User: What is the target, and where is its binding site?

Advisor: It is a YgiT-type zinc finger protein from Paenibacillus, possibly just one domain. The site spans a helix, neighbouring strands and cysteine-bearing loops.

User: Here is the target: MSYSVATIGKDSEGLMRKSRAKCECGSSAELQYKAKLGRFGIHKVTVFNVPVYSCNGCGNSFMNGSDAKKFAKRIEDAVKSNLIEINFD
And the starting minibinder: QLEEFFFRFPYRARGKRRYVVVGNWKNPDGTFTLFFERDDEFYVLRPDARDPEHVRLFRELYEAVRRARRSGEGSPEEVLEVLERLEEAAQQ

Structure prediction before any mutation:
């Protein structure tokens, strides 16, 4: 399998993620890949390598809509499979 | 008939500006999964279609989101209130 940066940077619909996004505070937020915790009822799942935009201006983080939807789906599926740690992809 | 949606809005809590993300998607069996992020925590809920209170609250949430998106003057407080009621109902 050939490895490329373009493949790593694709969202759940196969579109390239922008390296930056505008934060609601007005500053630029930079795309980073982080571990993130999600909850489903009493169950907690740690998801690794989650694409998150981190704002250097206000410190807030956010995901684009398609990634947030995928994140929710990954958490629900992990709980159904009795997993507590998964990768985003 | 309910539609998939994704909505992000600011709100104030404890004197700080915070953000809520709320969305849902339709499952293959025709049910919906609700997710939201509040105070840096991400929650996934699946309202029980057999529980009339869950169904009613989910529909109220959908309509509150629709009103907030349509008016340009919508109030995120209405959406937050319904989310809290639904979260409480979906927990034990």
């Amino acid at each position: 399998m050939s490895y490329s940066v373009a493949t790593i940077g694709k969202d759940s619909e196969g579109l390239m993620r922008k390296s930056r996004a505008k934060c609601e505070c007005g500053s630029s937020a930079e795309l980073q890949y982080k571990a993130k915790l999600g909850r489903f009822g009493i169950h907690k799942v740690t998801v690794f390598n989650v694409p998150v935009y981190s704002c250097n201006g206000c410190g807030n983080s956010f995901m684009n809509g398609s990634d947030a939807k995928k994140f929710a789906k990954r958490i629900e599926d992990a709980v159904k499979s009795n997993l507590i740690e998964i990768n985003f992809d | 008939q309910l539609e998939e949606f994704f909505f992000r809005f600011p709100y104030r809590a404890r004197g700080k500006r915070r953000y809520v993300v709320v969305g849902n998607w339709k499952n293959p069996d025709g049910t919906f999964t609700l997710f939201f992020e509040r105070d840096d925590e991400f929650y996934v809920l699946r309202p029980d279609a057999r529980d009339p209170e869950h169904v009613r609250l989910f529909r109220e949430l959908y309509e509150a989101v629709r009103r907030a998106r349509r008016s340009g003057e919508g109030s995120p407080e209405e959406v937050l209130e319904v989310l809290e009621r639904l979260e409480e109902a979906a927990q034990q």
How do they meet?

Advisor: The binder lays its four-stranded sheet across the site. All structures and binding effects here are computed estimates that experiments would have to confirm.

User: Round 1 makes F7->A in the binder's first strand. What happens?

Advisor: It ranks higher and becomes the running best. Neither side chain steadily touches the target. Binder F42 shifts its packing from target A68 to M63, but that does not clearly explain the gain.

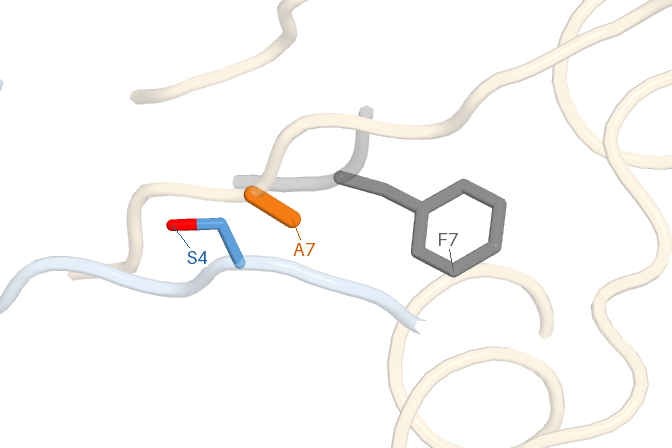
F7->A near target S4, with the old side chain gray, the new one orange and target residues blue. Dashes in these pictures mark polar contacts in a single prediction; the text counts only contacts that most of the models share.

User: How about R8->L, Y19->Q and R69->F together?

Advisor: The predicted loss is large, so the running best stays. Binder R8, in strand 1, packs against target E24 and F62, and Y19, in strand 2, against E24 and N60; helical R69 has no steady contact. The mutant cannot be placed confidently, and no single mutation can be blamed.

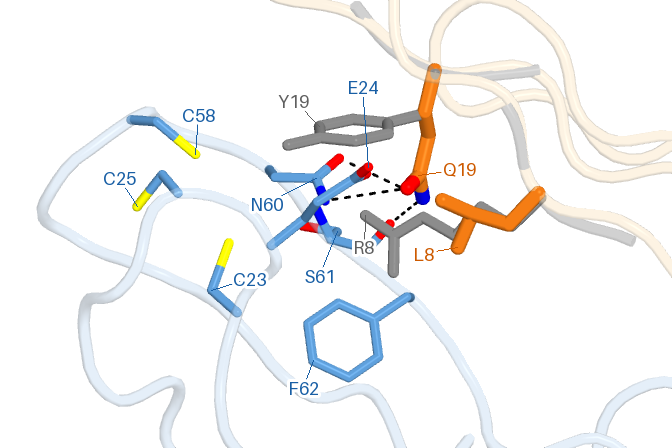
R8->L and Y19->Q near target E24, N60 and F62.

User: And L45->R in strand 4?

Advisor: It ranks far lower and is dropped. Leucine only grazes target F40, and arginine grazes F40 and G41. The binder shifts, losing contacts with target K69 and K73, perhaps because a charge here disturbs how the sheet sits.

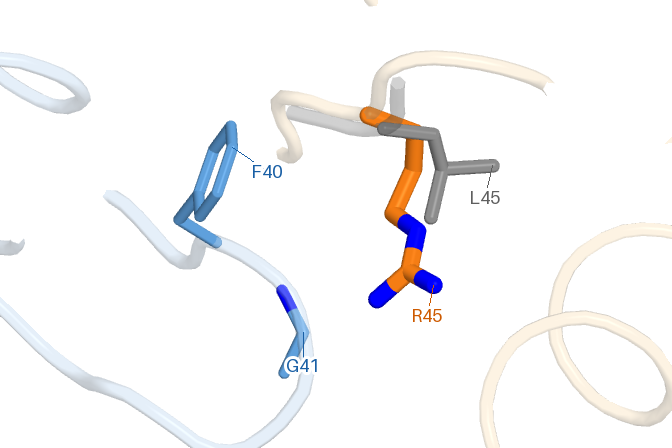
L45->R beside target F40 and G41.

User: Round 4 combines P10->S, W25->Y and E88->R. The result?

Advisor: The trio is predicted to boost binding, and all are carried forward. In strand 2, tyrosine keeps tryptophan's packing on target K69, A72 and K73, and adds a hydrogen bond to E76. Binder S10 now brushes target E24, while helical position 88 stays out of steady contact. The new bond may help, but its share is not isolated.

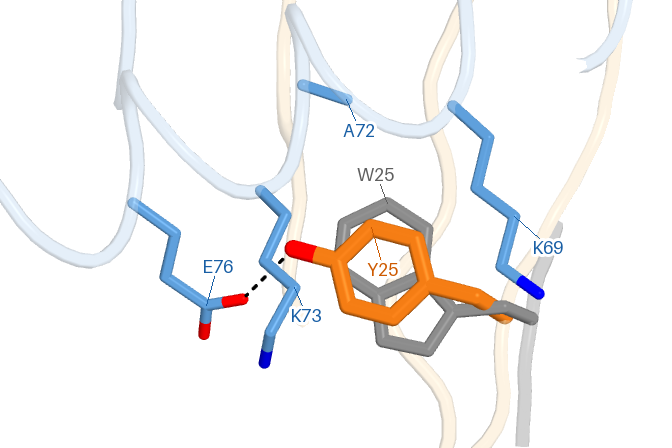
W25->Y beside target K69, A72, K73 and E76.

User: What about A13->L, F42->L and R69->N?

Advisor: The design is predicted to bind far worse and is set aside. Binder positions 13 and 69 make no steady contact either way. In strand 4, leucine retains packing on target F71 and A72 and adds a backbone bond to L37, but loses K36. The missing ring is a plausible cause, though unproven.

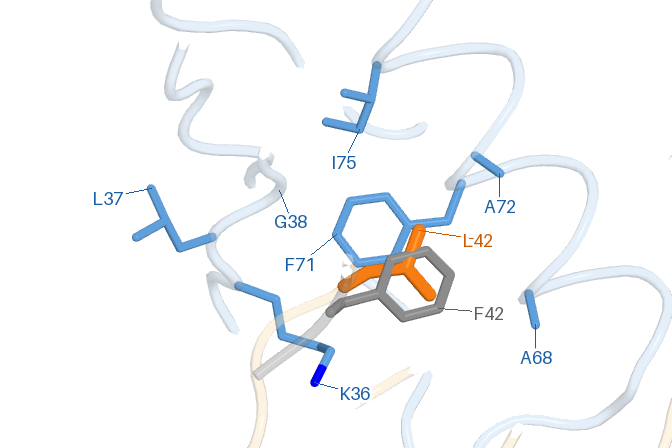
F42->L among target K36, L37, F71 and A72.

User: What does F35->D do in strand 3?

Advisor: It brings a large predicted loss and is not kept. Phenylalanine covers target A68, K69 and A72, whereas aspartate barely reaches the alanines, and the binder shifts. A short, charged side chain probably suits this nonpolar patch poorly.

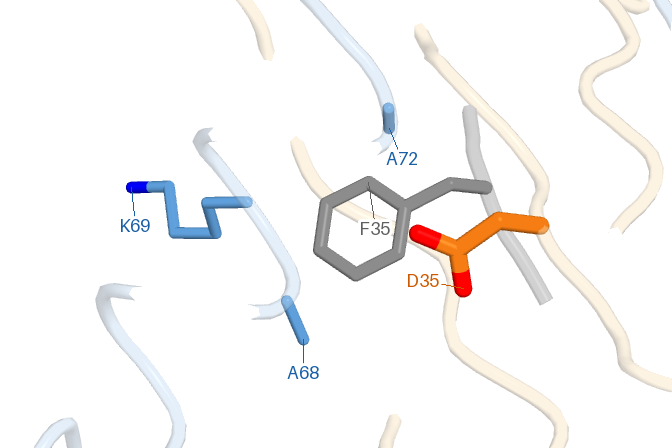
F35->D facing target A68, K69 and A72.

User: And R17->P in strand 2?

Advisor: It ranks about level, leaving the running best unchanged. Arginine has no steady contact here. Proline packs on target C58 while binder Y19 loses that contact, which may be an even trade.

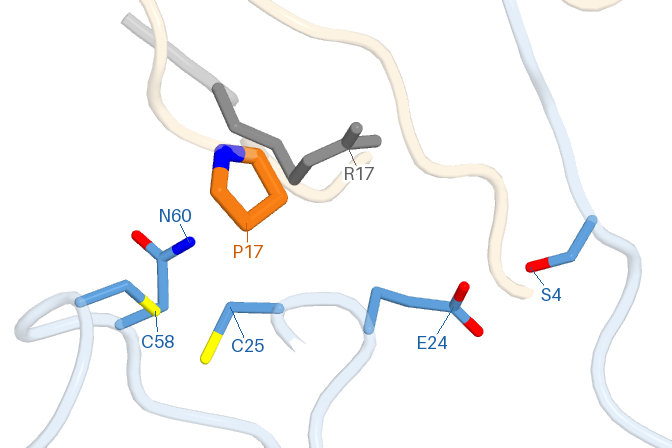
R17->P near target C25, C58 and N60.

User: Round 8 tries R46->F, in the loop after strand 4. How does it fare?

Advisor: It is predicted to diminish binding, so arginine stays. Both residues pack on target F40, but phenylalanine merely rests against E76, where arginine forms a salt bridge. That bridge seems worth the cost of placing a positive charge near target K80.

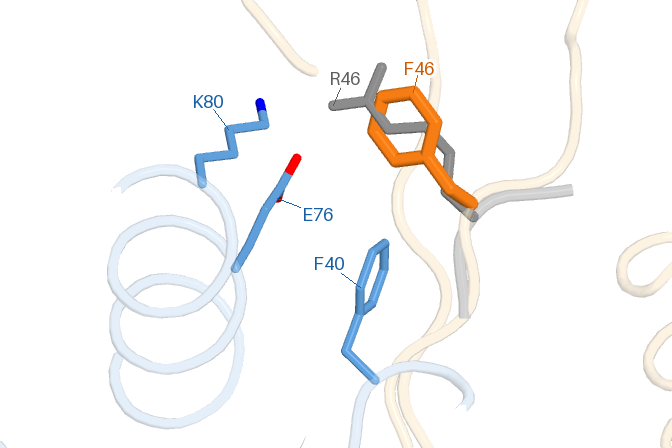
R46->F beside target F40, E76 and K80.

User: What comes of Y43->T in strand 4?

Advisor: A predicted gain, making this the running best. Tyrosine packs on target R39, while threonine hardly touches it, and E87 in the binder's second helix gains a salt bridge to R39. The smaller side chain may leave room for that pairing.

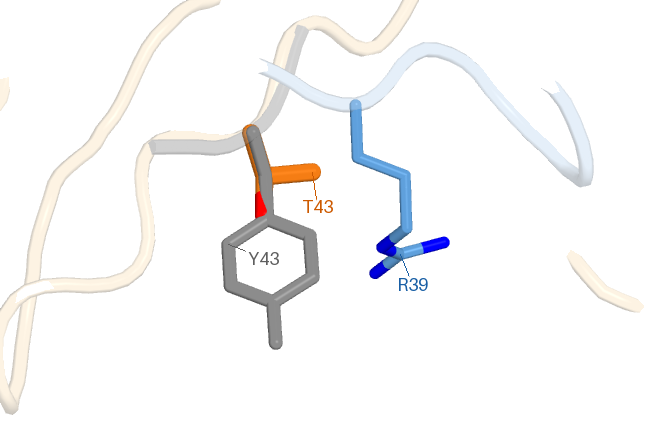
Y43->T beside target R39.

User: And F6->L in strand 1?

Advisor: It ranks lower and is dropped. Phenylalanine lies over target G65 and A68, but leucine covers only G65. Such small residues leave the helix surface open, which probably suits a broad ring.

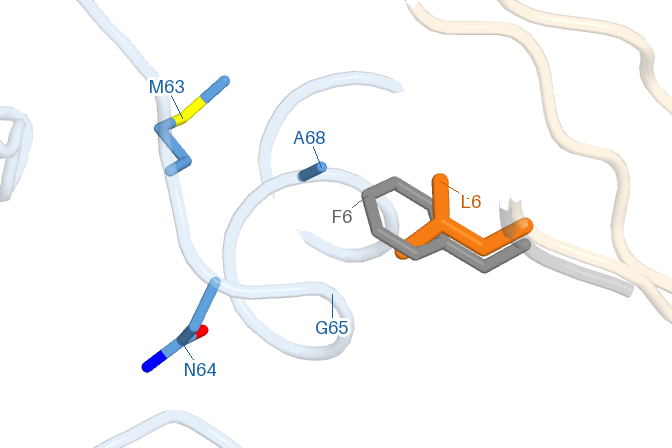
F6->L near target G65 and A68.

User: How do R8->Y, Y19->E and Y25->F do together?

Advisor: By the model, this design is less likely to bind, so none is kept. Binder Y8 packs on target E24 but loses arginine's salt bridge and its contact with F62. E19 retains only target N60. F25 preserves the helix packing but cannot hydrogen-bond to E76. Any of these could contribute.

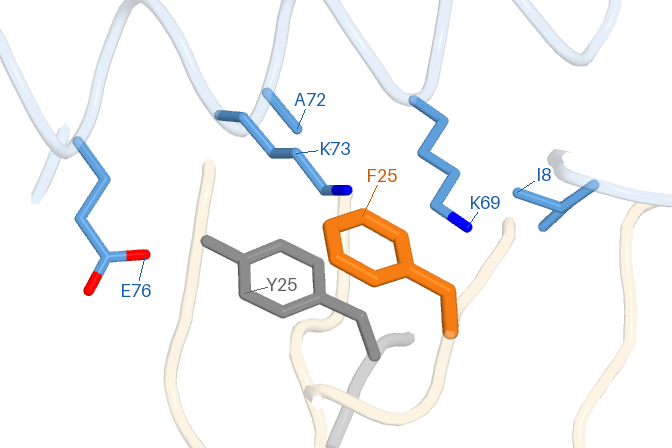
Y25->F beside target K69, A72, K73 and E76.

User: Round 12 makes K16->R in strand 2. What follows?

Advisor: Predicted binding is essentially unchanged, and lysine stays. The swap preserves the charge, and neither residue steadily contacts the target.

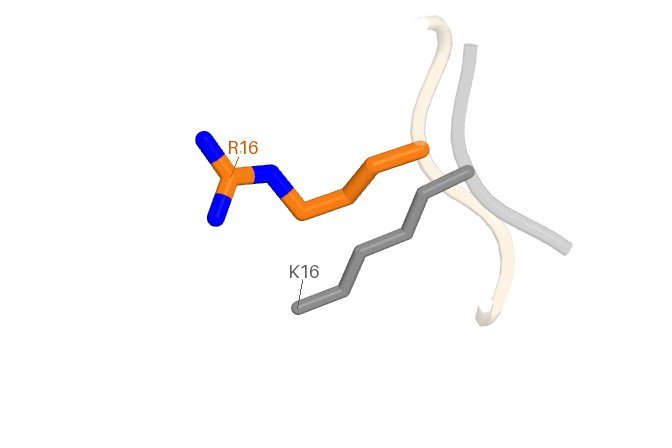
K16->R, with no target residue close enough to draw.

User: What about S10->P, R17->P and D40->G?

Advisor: They rank about the same as the running best, which stands. Binder P10 packs on target E24 where serine now hydrogen-bonds. P17 exchanges arginine's current packing on C25 for a backbone bond to N60, and loop position 40 stays out of steady contact. Binder R8 loses its salt bridge, but it and Y19 gain bonds to the target backbone, possibly compensating.

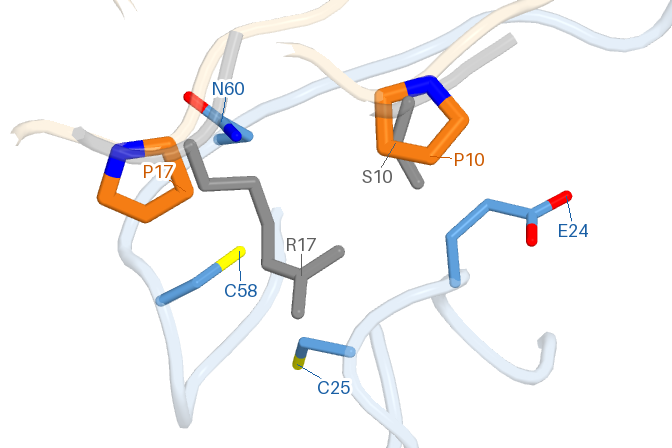
S10->P and R17->P near target E24, C25, C58 and N60.

User: And Y19->Q, F42->V and V44->I?

Advisor: This combination ranks far lower and is discarded. Binder Q19 gives up tyrosine's packing, only skimming target N60, S61 and F62. V42 keeps F71 but loses K36 and A72, while I44 retains valine's contacts and adds E76. The binder shifts; losing the rings may matter, but the effects cannot be separated.

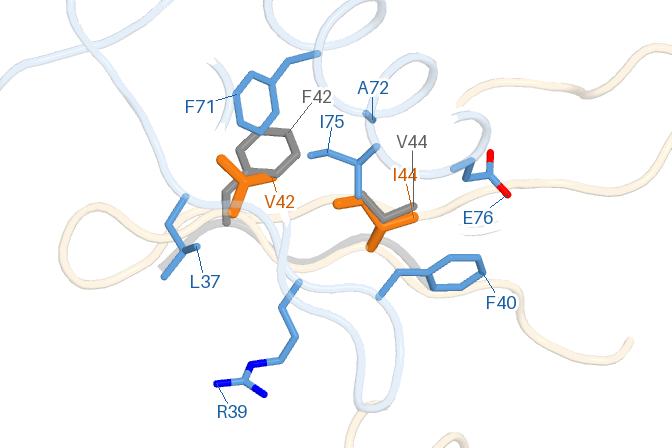
F42->V and V44->I near target R39, F40, F71, A72 and I75.

User: What does F32->A do in strand 3?

Advisor: Predicted binding barely moves, and the running best stays. Neither side chain steadily touches the target, although neighbouring binder T33 gains packing on target E76.

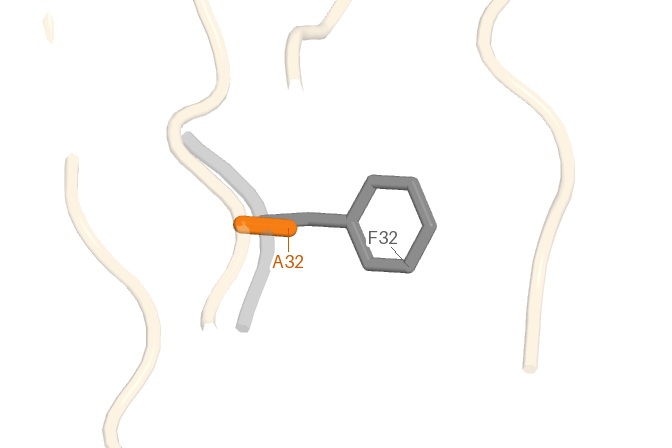
F32->A, with no target residue near enough to show.

User: Round 16 combines E4->G, R46->M and E87->L. What happens?

Advisor: The design is predicted to bind much worse and is dropped. The mutations remove salt bridges to target K69, E76 and R39, respectively, though methionine still packs on F40. Lost charge pairing is a likely cause, with each share unknown.

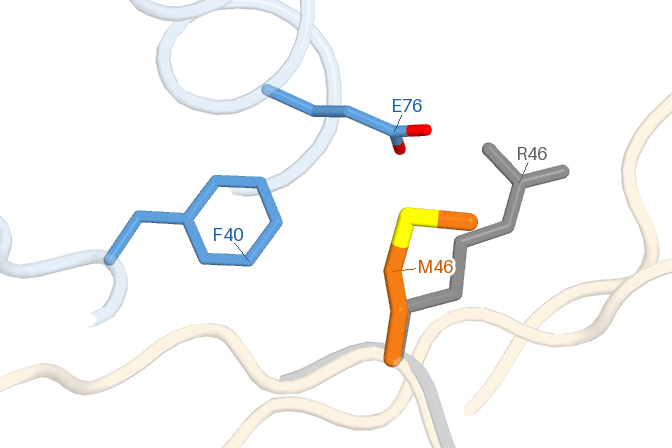
R46->M near target F40 and E76, with the old binder laid onto the new pose.

User: And E4->Y alone, in the binder's opening loop?

Advisor: It gives a predicted loss, so glutamate stays. Tyrosine makes no steady contact in place of the salt bridge to target K69, and binder R8 also loses its bridge to E24. A negative charge appears useful here.

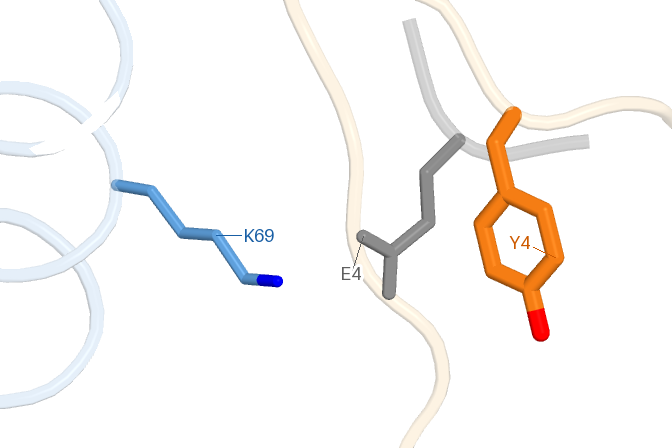
E4->Y near target K69.

User: What about Y25->E?

Advisor: It ranks lower and is not kept. Glutamate still packs on target K69 but loses A72, K73 and the hydrogen bond to E76, and binder R8's salt bridge goes too. The ring probably covers the helix better, and an acid may be repelled by E76.

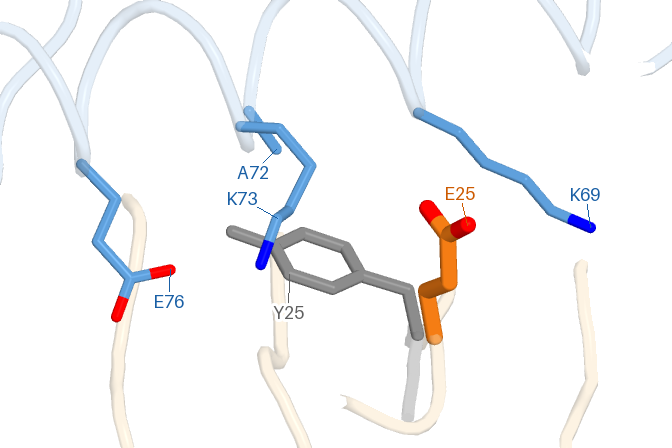
Y25->E beside target K69, A72, K73 and E76.

User: Which design is best overall?

Advisor: The one from round 9, carrying F7->A, P10->S, W25->Y, Y43->T and E88->R. It ranks far higher than the start, with a confidently predicted interface.

Its sequence is: QLEEFFARFSYRARGKRRYVVVGNYKNPDGTFTLFFERDDEFTVLRPDARDPEHVRLFRELYEAVRRARRSGEGSPEEVLEVLERLERAAQQ

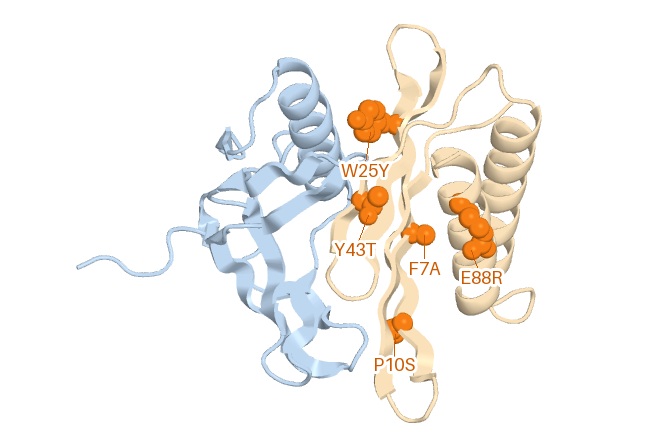
The final complex, with the target pale blue, the binder pale orange and side chains that differ from the start as orange spheres.

User: What does this target want from a binder?

Advisor: The predictions favor aromatic rings against the target helix: binder F6 over G65 and A68, F35 over A68, K69 and A72, and Y25 along K69 to K73, with its hydroxyl reaching E76. Binder F42 and V44 add nonpolar packing and backbone bonds to target R39, while R8 and Y19 cover the region around target E24, though these positions change only in combinations.

Around that core, the predictions favor complementary charges: binder E4 with target K69, R46 with E76, and E87 with R39, which a small residue at binder position 43 seems to allow. Binder positions 16, 17 and 32 tolerate the swaps tried. The model argues against replacing the rings at 6, 25 or 35 with smaller or acidic side chains, removing the charges at 4 or 46, or putting arginine at 45.